# Single replacements in a minibinder against PTS enzyme I

The target is the PTS family porter, enzyme I, from Actinomycetes, or possibly one domain of it.

Target sequence: MVVRAPFAARVLPLSGVPDPVFASGVVGPGLALEPSSQARCLTVHSPINGVVTKLKPHAAIVTSTGGASILVHLGIDTVNLRGKGFAALVDEGEIVAAGDPLIHWDLMPARAARLCVYVPLIVISGHETALLHGPDDLPARCTVLDPLFEVAALQ

Starting binder: MLKYRAIFNFPDLFIVVALFKEGDKVKFYVFKLDPPEYKIRVYEEGGKYFAELEYNGKIYKREFEEVR

Computed backbone of the complex, before any changes:
């Protein structure tokens, strides 16, 4: 399964996230995305085909038919914004394709609160998950629908 | 350093408790998708680590699993 970029960003390893839970990989393997420092807002697109199994103002989990779940988490500690700056574009339980819009994000509330705006993109399935591409193969930058990494189908 | 996790995945709640052990030092951190404050207890019993979550008036217990 190919996981695709949800928005235009600089790509960095999870170890570069200033949060020990994400940086350590205990949530799951993946990478992080940094929006442009000039961005005021952006649209977050689904990274895979699947069902939106969890939807919060600042985060979405999309689950593929193969059972792999992808977390897109908008910023660090942004749950504390209590929805400020975020607008859902879909409903929880909705079927989506890769590239479908999920969330409109006004980054200014997070920036005004001096929160990190890095976006972890994490595989959080309950299965043993193997990435087909290692972190050393990461592109420097991406745009919507660019392939970022592959998740092995674990049966 | 040893890494462990306990996951509470309910329809309207997603929490990961991360536990890090380095020698005799143990630290834990909570990642949550939901804004309400939750009461989390972390303890060791019989050589294993556990997390307890109080949610909707009930207490749920999870054993930590090691992460490679």
């Amino acid at each position: 399964m190919v996981v695709r970029a949800p928005f235009a960003a600089r790509v960095l390893p999870l170890s570069g996230v200033p949060d020990p839970v994400f940086a350590s990989g205990v949530v799951g393997p993946g990478l992080a995305l940094e929006p442009s420092s000039q961005a005021r807002c952006l649209t977050v697109h689904s990274p895979i085909n699947g069902v939106v199994t969890k939807l919060k103002p600042h985060a979405a989990i999309v689950t593929s038919t193969g059972g792999a779940s992808i977390l897109v988490h908008l910023g660090i500690d942004t749950v504390n914004l209590r929805g400020k700056g975020f607008a859902a574009l879909v409903d929880e339980g909705e079927i989506v394709a890769a590239g479908d819009p999920l969330i409109h994000w006004d980054l200014m509330p997070a920036r005004a609160a001096r929160l990190c705006v890095y976006v972890p993109l994490i595989v959080i399935s309950g299965h043993e998950t193997a990435l087909l591409h290692g972190p050393d193969d990461l592109p420097a930058r991406c745009t919507v629908l660019d392939p970022l990494f592959e998740v092995a189908a674990l049966q | 350093m040893l890494k462990y996790r306990a996951i509470f995945n309910f329809p309207d709640l997603f929490i990961v408790v991360a536990l890090f052990k380095e020698g005799d030092k143990v630290k834990f951190y909570v990642f949550k998708l939901d804004p309400p404050e939750y009461k989390i207890r972390v303890y060791e019993e019989g050589g294993k680590y556990f997390a307890e979550l109080e949610y909707n008036g009930k207490i749920y217990k999870r054993e930590f699993e090691e992460v490679r």

All structures and binding outcomes here are computer predictions, not measurements.

## Arg68His

Arg68, the binder's last residue, has no lasting contact with the target. Against the starting design, Arg68His is predicted to bind equivalently. Histidine finds no partner either, which probably explains the indifference.

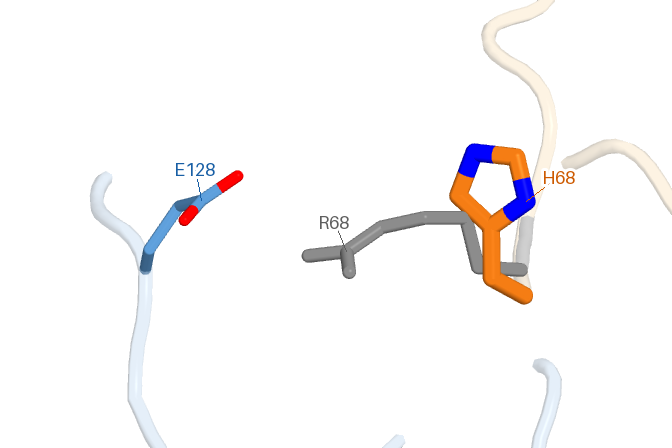
Arg68His near target Glu128, with the old side chain in gray, the new one in orange and target residues in blue. Only one of the repeated predictions is pictured each time, with dashes for its possible hydrogen bonds; the text goes by what most predictions agree on, which may be fewer bonds.

## Arg68Glu

This replacement reverses the charge of the same unengaged arginine. Arg68Glu is expected to make no difference to binding. Glutamate also stays free of the target, so charge seems unimportant here, and the starting sequence remains the working design.

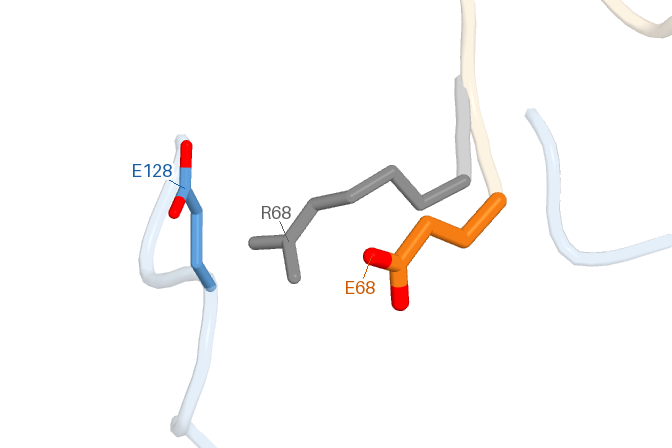
Arg68Glu near target Glu128.

## Leu33Glu

Binder Leu33 lies in a loop and hydrogen-bonds through its backbone to target His58. The model says Leu33Glu greatly weakens the interface. The binder can no longer be placed reliably, so the new contacts are unknown. Target Ala59, Ile61 and Leu71 are nearby, and a carboxylate may be a poor substitute for leucine in such nonpolar company.

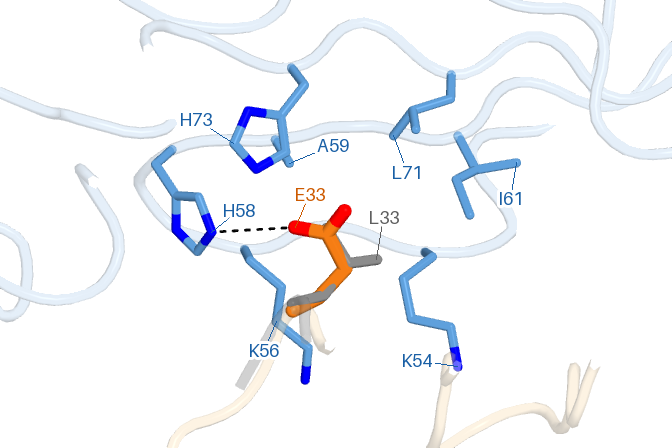
Leu33Glu among target Lys54, Lys56, His58, Ala59, Ile61, Leu71 and His73.

## Leu33Gln

Glutamine offers a polar but uncharged alternative to the leucine bonded to target His58. For the Leu33Gln variant, predicted binding deteriorates sharply. Again no trustworthy bound arrangement emerges. Charge alone therefore cannot explain the glutamate result, and leucine's shape or hydrophobicity may matter. Leu33 stays.

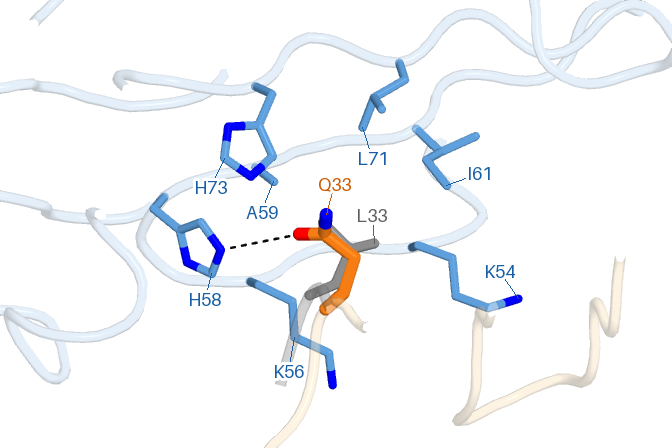
Leu33Gln among target Lys54, Lys56, His58, Ala59, Ile61, Leu71 and His73.

## Phe14Ile

Phe14, on the binder's second strand, rests against target Lys54 and Ile124. Compared with the working design, Phe14Ile is predicted to bind far more weakly. Isoleucine keeps Lys54 but touches Ile61 instead of Ile124, while binder Asp34 settles against target Lys56. The smaller, branched side chain probably cannot cover this surface as the ring does.

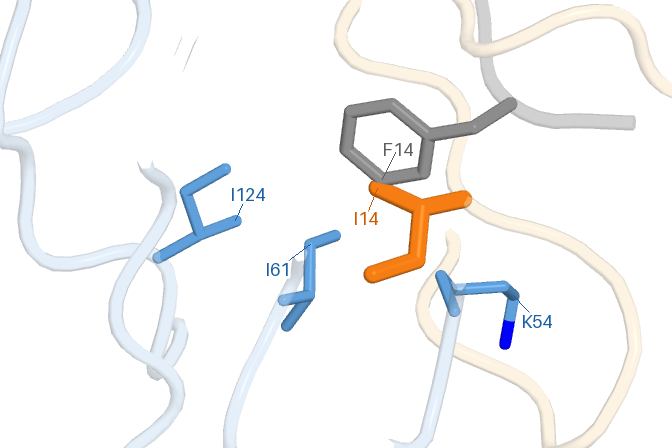
Phe14Ile beside target Lys54, Ile61 and Ile124.

## Phe31Leu

Phe31, on the binder's third strand, contacts target Val21, Phe22, Leu71 and His73. Phe31Leu is predicted to improve binding. Leucine keeps Phe22, gives up the others and reaches Val27, and binder Asp34 gains packing with target Lys56. A compact hydrophobic group may sit more comfortably here than a rigid ring, even with fewer neighbors. This variant becomes the working design.

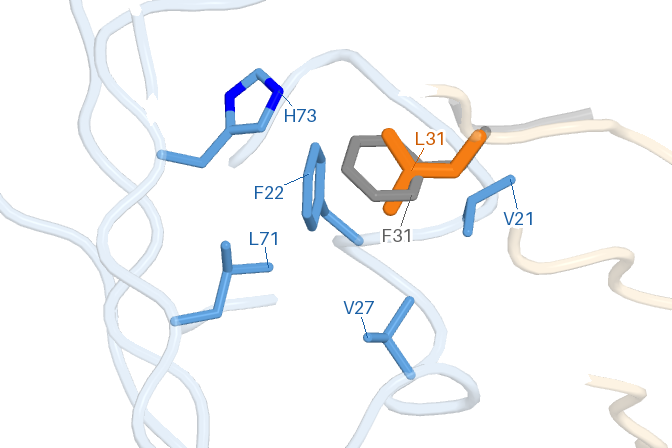
Phe31Leu among target Val21, Phe22, Val27, Leu71 and His73.

## Lys32Met

Binder Lys32, next along the strand, only grazes target Val79. The model says Lys32Met leaves the interface about as strong as before. Methionine makes no persistent contact. Elsewhere, binder Lys3 and Leu31 pick up target Val26 and Val21, respectively, and a backbone hydrogen bond to target Lys56 appears at binder Asp12 as Pro11 loses its own to target Lys54. These shifts apparently add up to little, and lysine is retained.

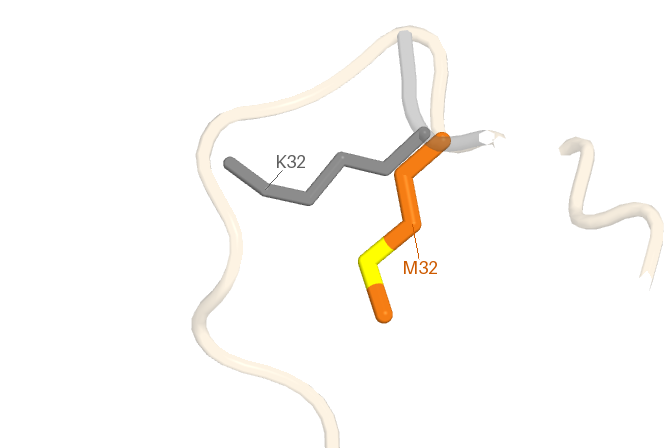
Lys32Met, with no target residue near enough to show.

## Leu13Val

Leu13, on the binder's second strand, brushes target Lys54 and Lys56. For the Leu13Val variant, computed binding is essentially unchanged. Valine still skims Lys54, suggesting that leucine's extra reach contributes little. The replacement is not adopted.

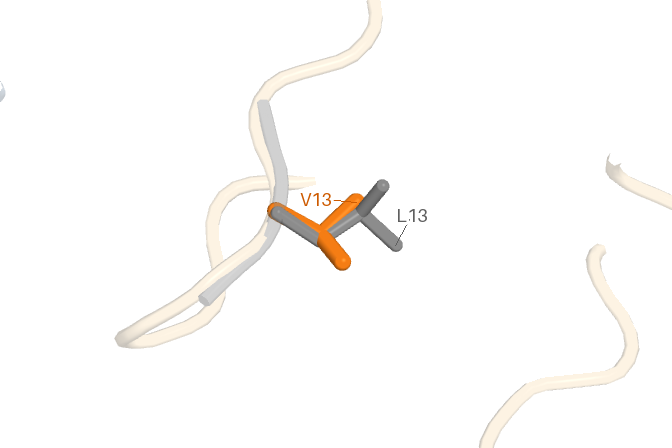
Leu13Val, with no target residue close enough to draw.

## Asp12Gly

Binder Asp12 sits in a loop, lightly touching target Lys54 and Lys56. Relative to the working design, Asp12Gly is predicted to bind more weakly. Glycine keeps only a faint contact with Lys56, and binder Pro11 loses its backbone hydrogen bond to target Lys54. Removing a negative charge near these lysines, or loosening the loop, could account for the decline.

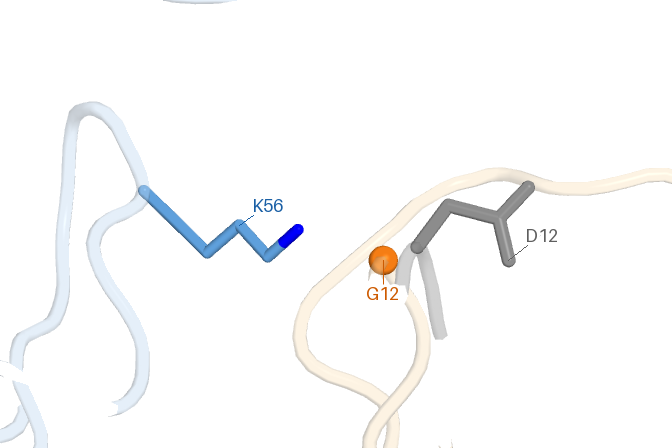
Asp12Gly beside target Lys56.

## Tyr4Arg

Tyr4, on the binder's first strand, has only a glancing contact with target Val26. Tyr4Arg is expected to impair binding. Arginine touches Val26 just as lightly, so the contacts do not explain the result. The aromatic ring may help support the binder's own sheet.

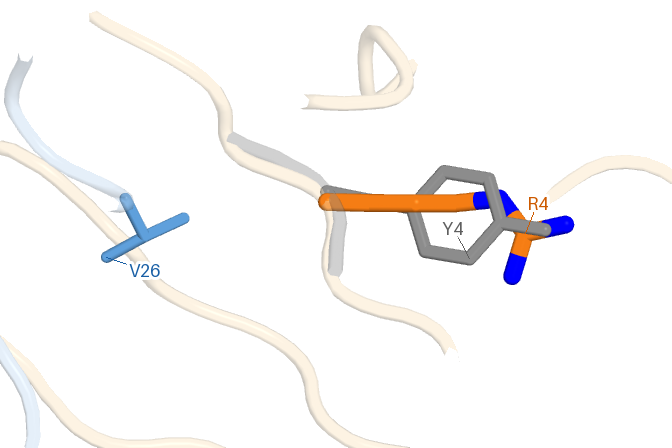
Tyr4Arg beside target Val26.

## Ile7Tyr

Binder Ile7, further along that strand, has no regular target partner. The model says Ile7Tyr weakens the interface. Tyrosine gains none either, leaving the cause unclear, although its bulk could disturb the binder's internal packing. Isoleucine stays.

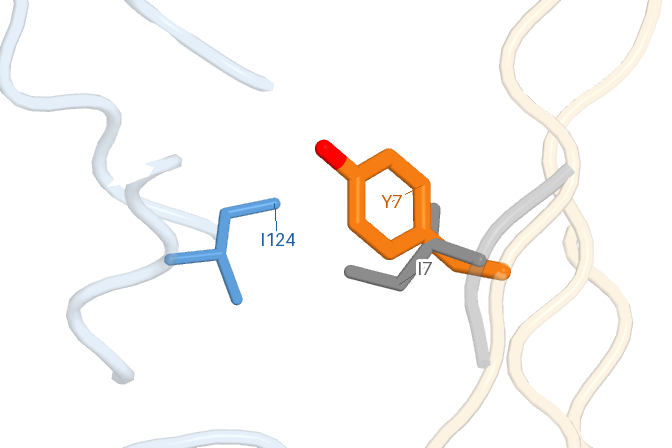
Ile7Tyr near target Ile124.

## Tyr29Ile

Tyr29, on the binder's third strand, leans on target Pro20 and Val21. For the Tyr29Ile variant, predicted binding holds steady. Isoleucine meets the same residues, so this patch seems to need a nonpolar surface without requiring a ring or hydroxyl. The working design keeps tyrosine.

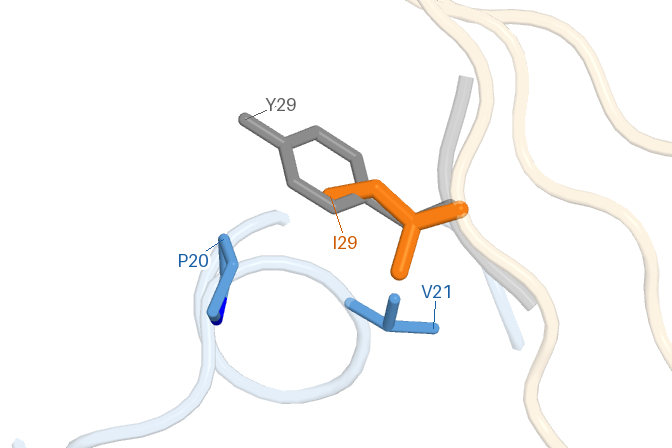
Tyr29Ile beside target Pro20 and Val21.

## Tyr55Leu

Tyr55, on the binder's fifth strand, makes no sustained contact with the target. Against the working design, Tyr55Leu is predicted to bind more strongly. Leucine also stays clear of the target, and binder Pro11 even loses its backbone hydrogen bond to target Lys54. The contacts do not account for the gain, which may arise within the binder's fold. Tyr55Leu joins Phe31Leu in the working design.

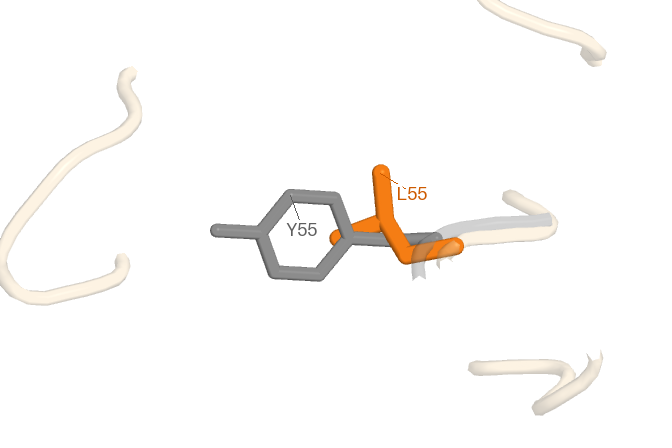
Tyr55Leu, with no target residue within drawing range.

## Val67Phe

Val67, near the binder's C terminus, lies against target Val26. Val67Phe is expected to impair binding severely. Phenylalanine contacts target Gly25 as well as Val26, and binder Leu31 gains target Val21. However, binder Ala18 and Phe20 both lose Val26, and binder Arg5 loses a hydrogen bond to the backbone of target Val27. The larger ring seems to pry its neighbors away from this target loop.

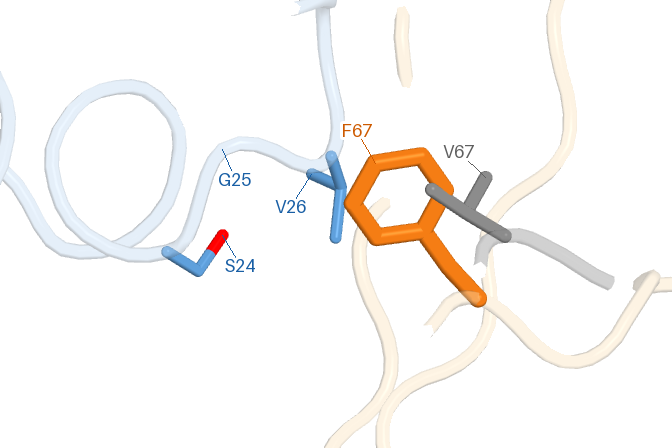
Val67Phe beside target Ser24, Gly25 and Val26.

## Ala18Val

Ala18, on the binder's second strand, fits against target Val21 and Val26. The model says Ala18Val weakens the interface. Valine keeps only Val26, binder Arg5 loses both its packing and its hydrogen bond with that residue, and binder Tyr29 loses target Pro20. Binder Lys3 gains Val26, but binder Asp12 approaches the like-charged target Glu92. The added methyl groups probably shift the binder out of a close fit, so alanine is retained.

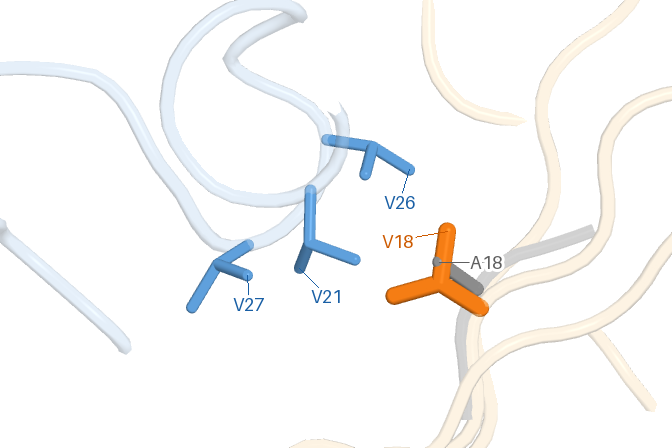
Ala18Val beside target Val21, Val26 and Val27.

## Leu33Met

In the current working design, binder Leu33 nestles against target Lys56 and Ala59. For the Leu33Met variant, modelled binding deteriorates steeply. Methionine keeps those partners and extends to target Ile61 and Leu71, while binder Phe20 loses target Val26. Hydrophobicity alone seems insufficient at this position, and the longer chain may unsettle the fit elsewhere.

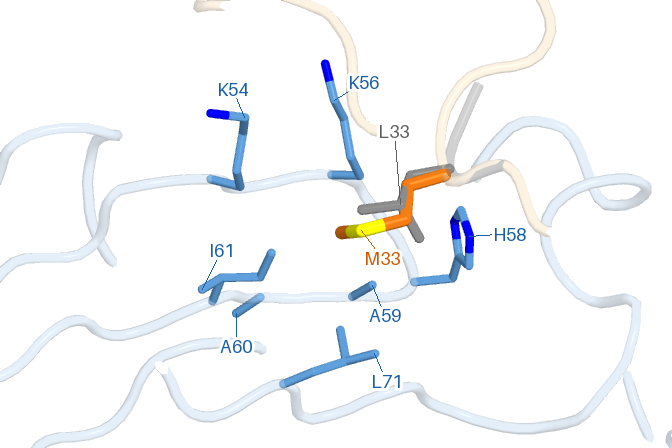
Leu33Met among target Lys54, Lys56, His58, Ala59, Ala60, Ile61 and Leu71.

## Leu31Ala

Binder Leu31 contacts target Phe22 and Val27. Compared with the working design, Leu31Ala is predicted to bind more weakly. Alanine loses both and merely grazes target Val21. Taken with the phenylalanine result, this suggests a site best filled by a medium-sized hydrophobic side chain. Leucine stays.

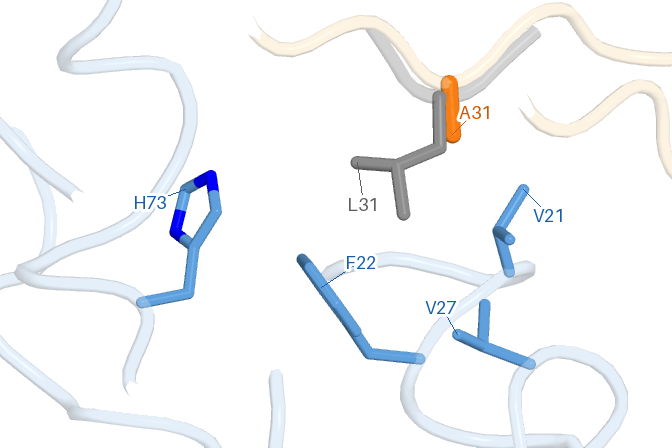
Leu31Ala among target Val21, Phe22, Val27 and His73.

## Leu33Trp

Tryptophan puts a large aromatic group where binder Leu33 meets target Lys56 and Ala59. Leu33Trp is expected to impair binding greatly. Like methionine, it also reaches target Ile61 and Leu71, but here binder Leu31 loses target Val27. Since polar, longer and bulkier replacements all fare much worse, the site probably depends on both leucine's shape and its nonpolar character.

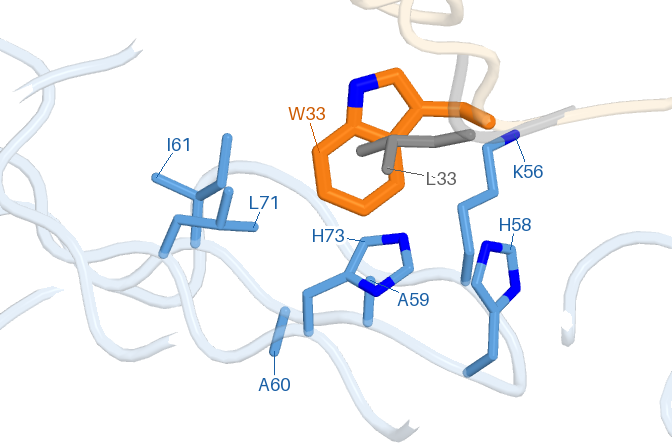
Leu33Trp among target Lys56, His58, Ala59, Ala60, Ile61, Leu71 and His73.

## The resulting design

The best design overall is Phe31Leu/Tyr55Leu. It is predicted to bind more strongly than the starting design, with a confidently modelled interface.

Final binder: MLKYRAIFNFPDLFIVVALFKEGDKVKFYVLKLDPPEYKIRVYEEGGKYFAELELNGKIYKREFEEVR

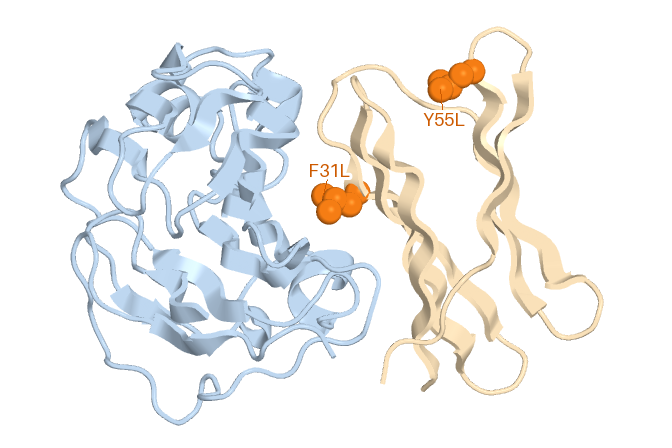
The final complex, with the target in pale blue, the binder in pale orange and the side chains of Phe31Leu/Tyr55Leu as orange spheres.

## What this target wants from a binder

The predictions favor closely fitted nonpolar side chains over the target's stretch from Pro20 to Val27. Binder Leu31 covers Phe22 and Val27, Val16 adds to the cover of Val27, and either tyrosine or isoleucine at binder position 29 serves Pro20 and Val21. Binder Ala18, Phe20 and Val67 gather around target Val26, where enlarging position 18 or 67 is disfavored. On the neighboring surface, the preferred binder residues are Phe14, against target Ile61 and Ile124, and Leu33, against target Lys56 and Ala59.

Polar contacts frame this core, although their importance is not tested directly. Binder Lys3 and Arg5 hydrogen-bond to the target backbone at Ser24, Val26 and Val27. Binder Asn9 and the backbone of Phe10 bond to target Lys54, and binder Asp34 forms a salt bridge with target Lys56. Next to it, binder Pro35 rests on target Val79 and Arg82.

Binder positions 13, 32 and 68 tolerate the replacements tried, but other residues with little target contact can still matter: the predictions favor Tyr4, Ile7, Asp12 and Leu55. Above all, they advise against polar or larger side chains at position 33, trading the ring at 14 for isoleucine, and adding bulk at 67. Reaching more target residues is no sure gain when it displaces the contacts already in place.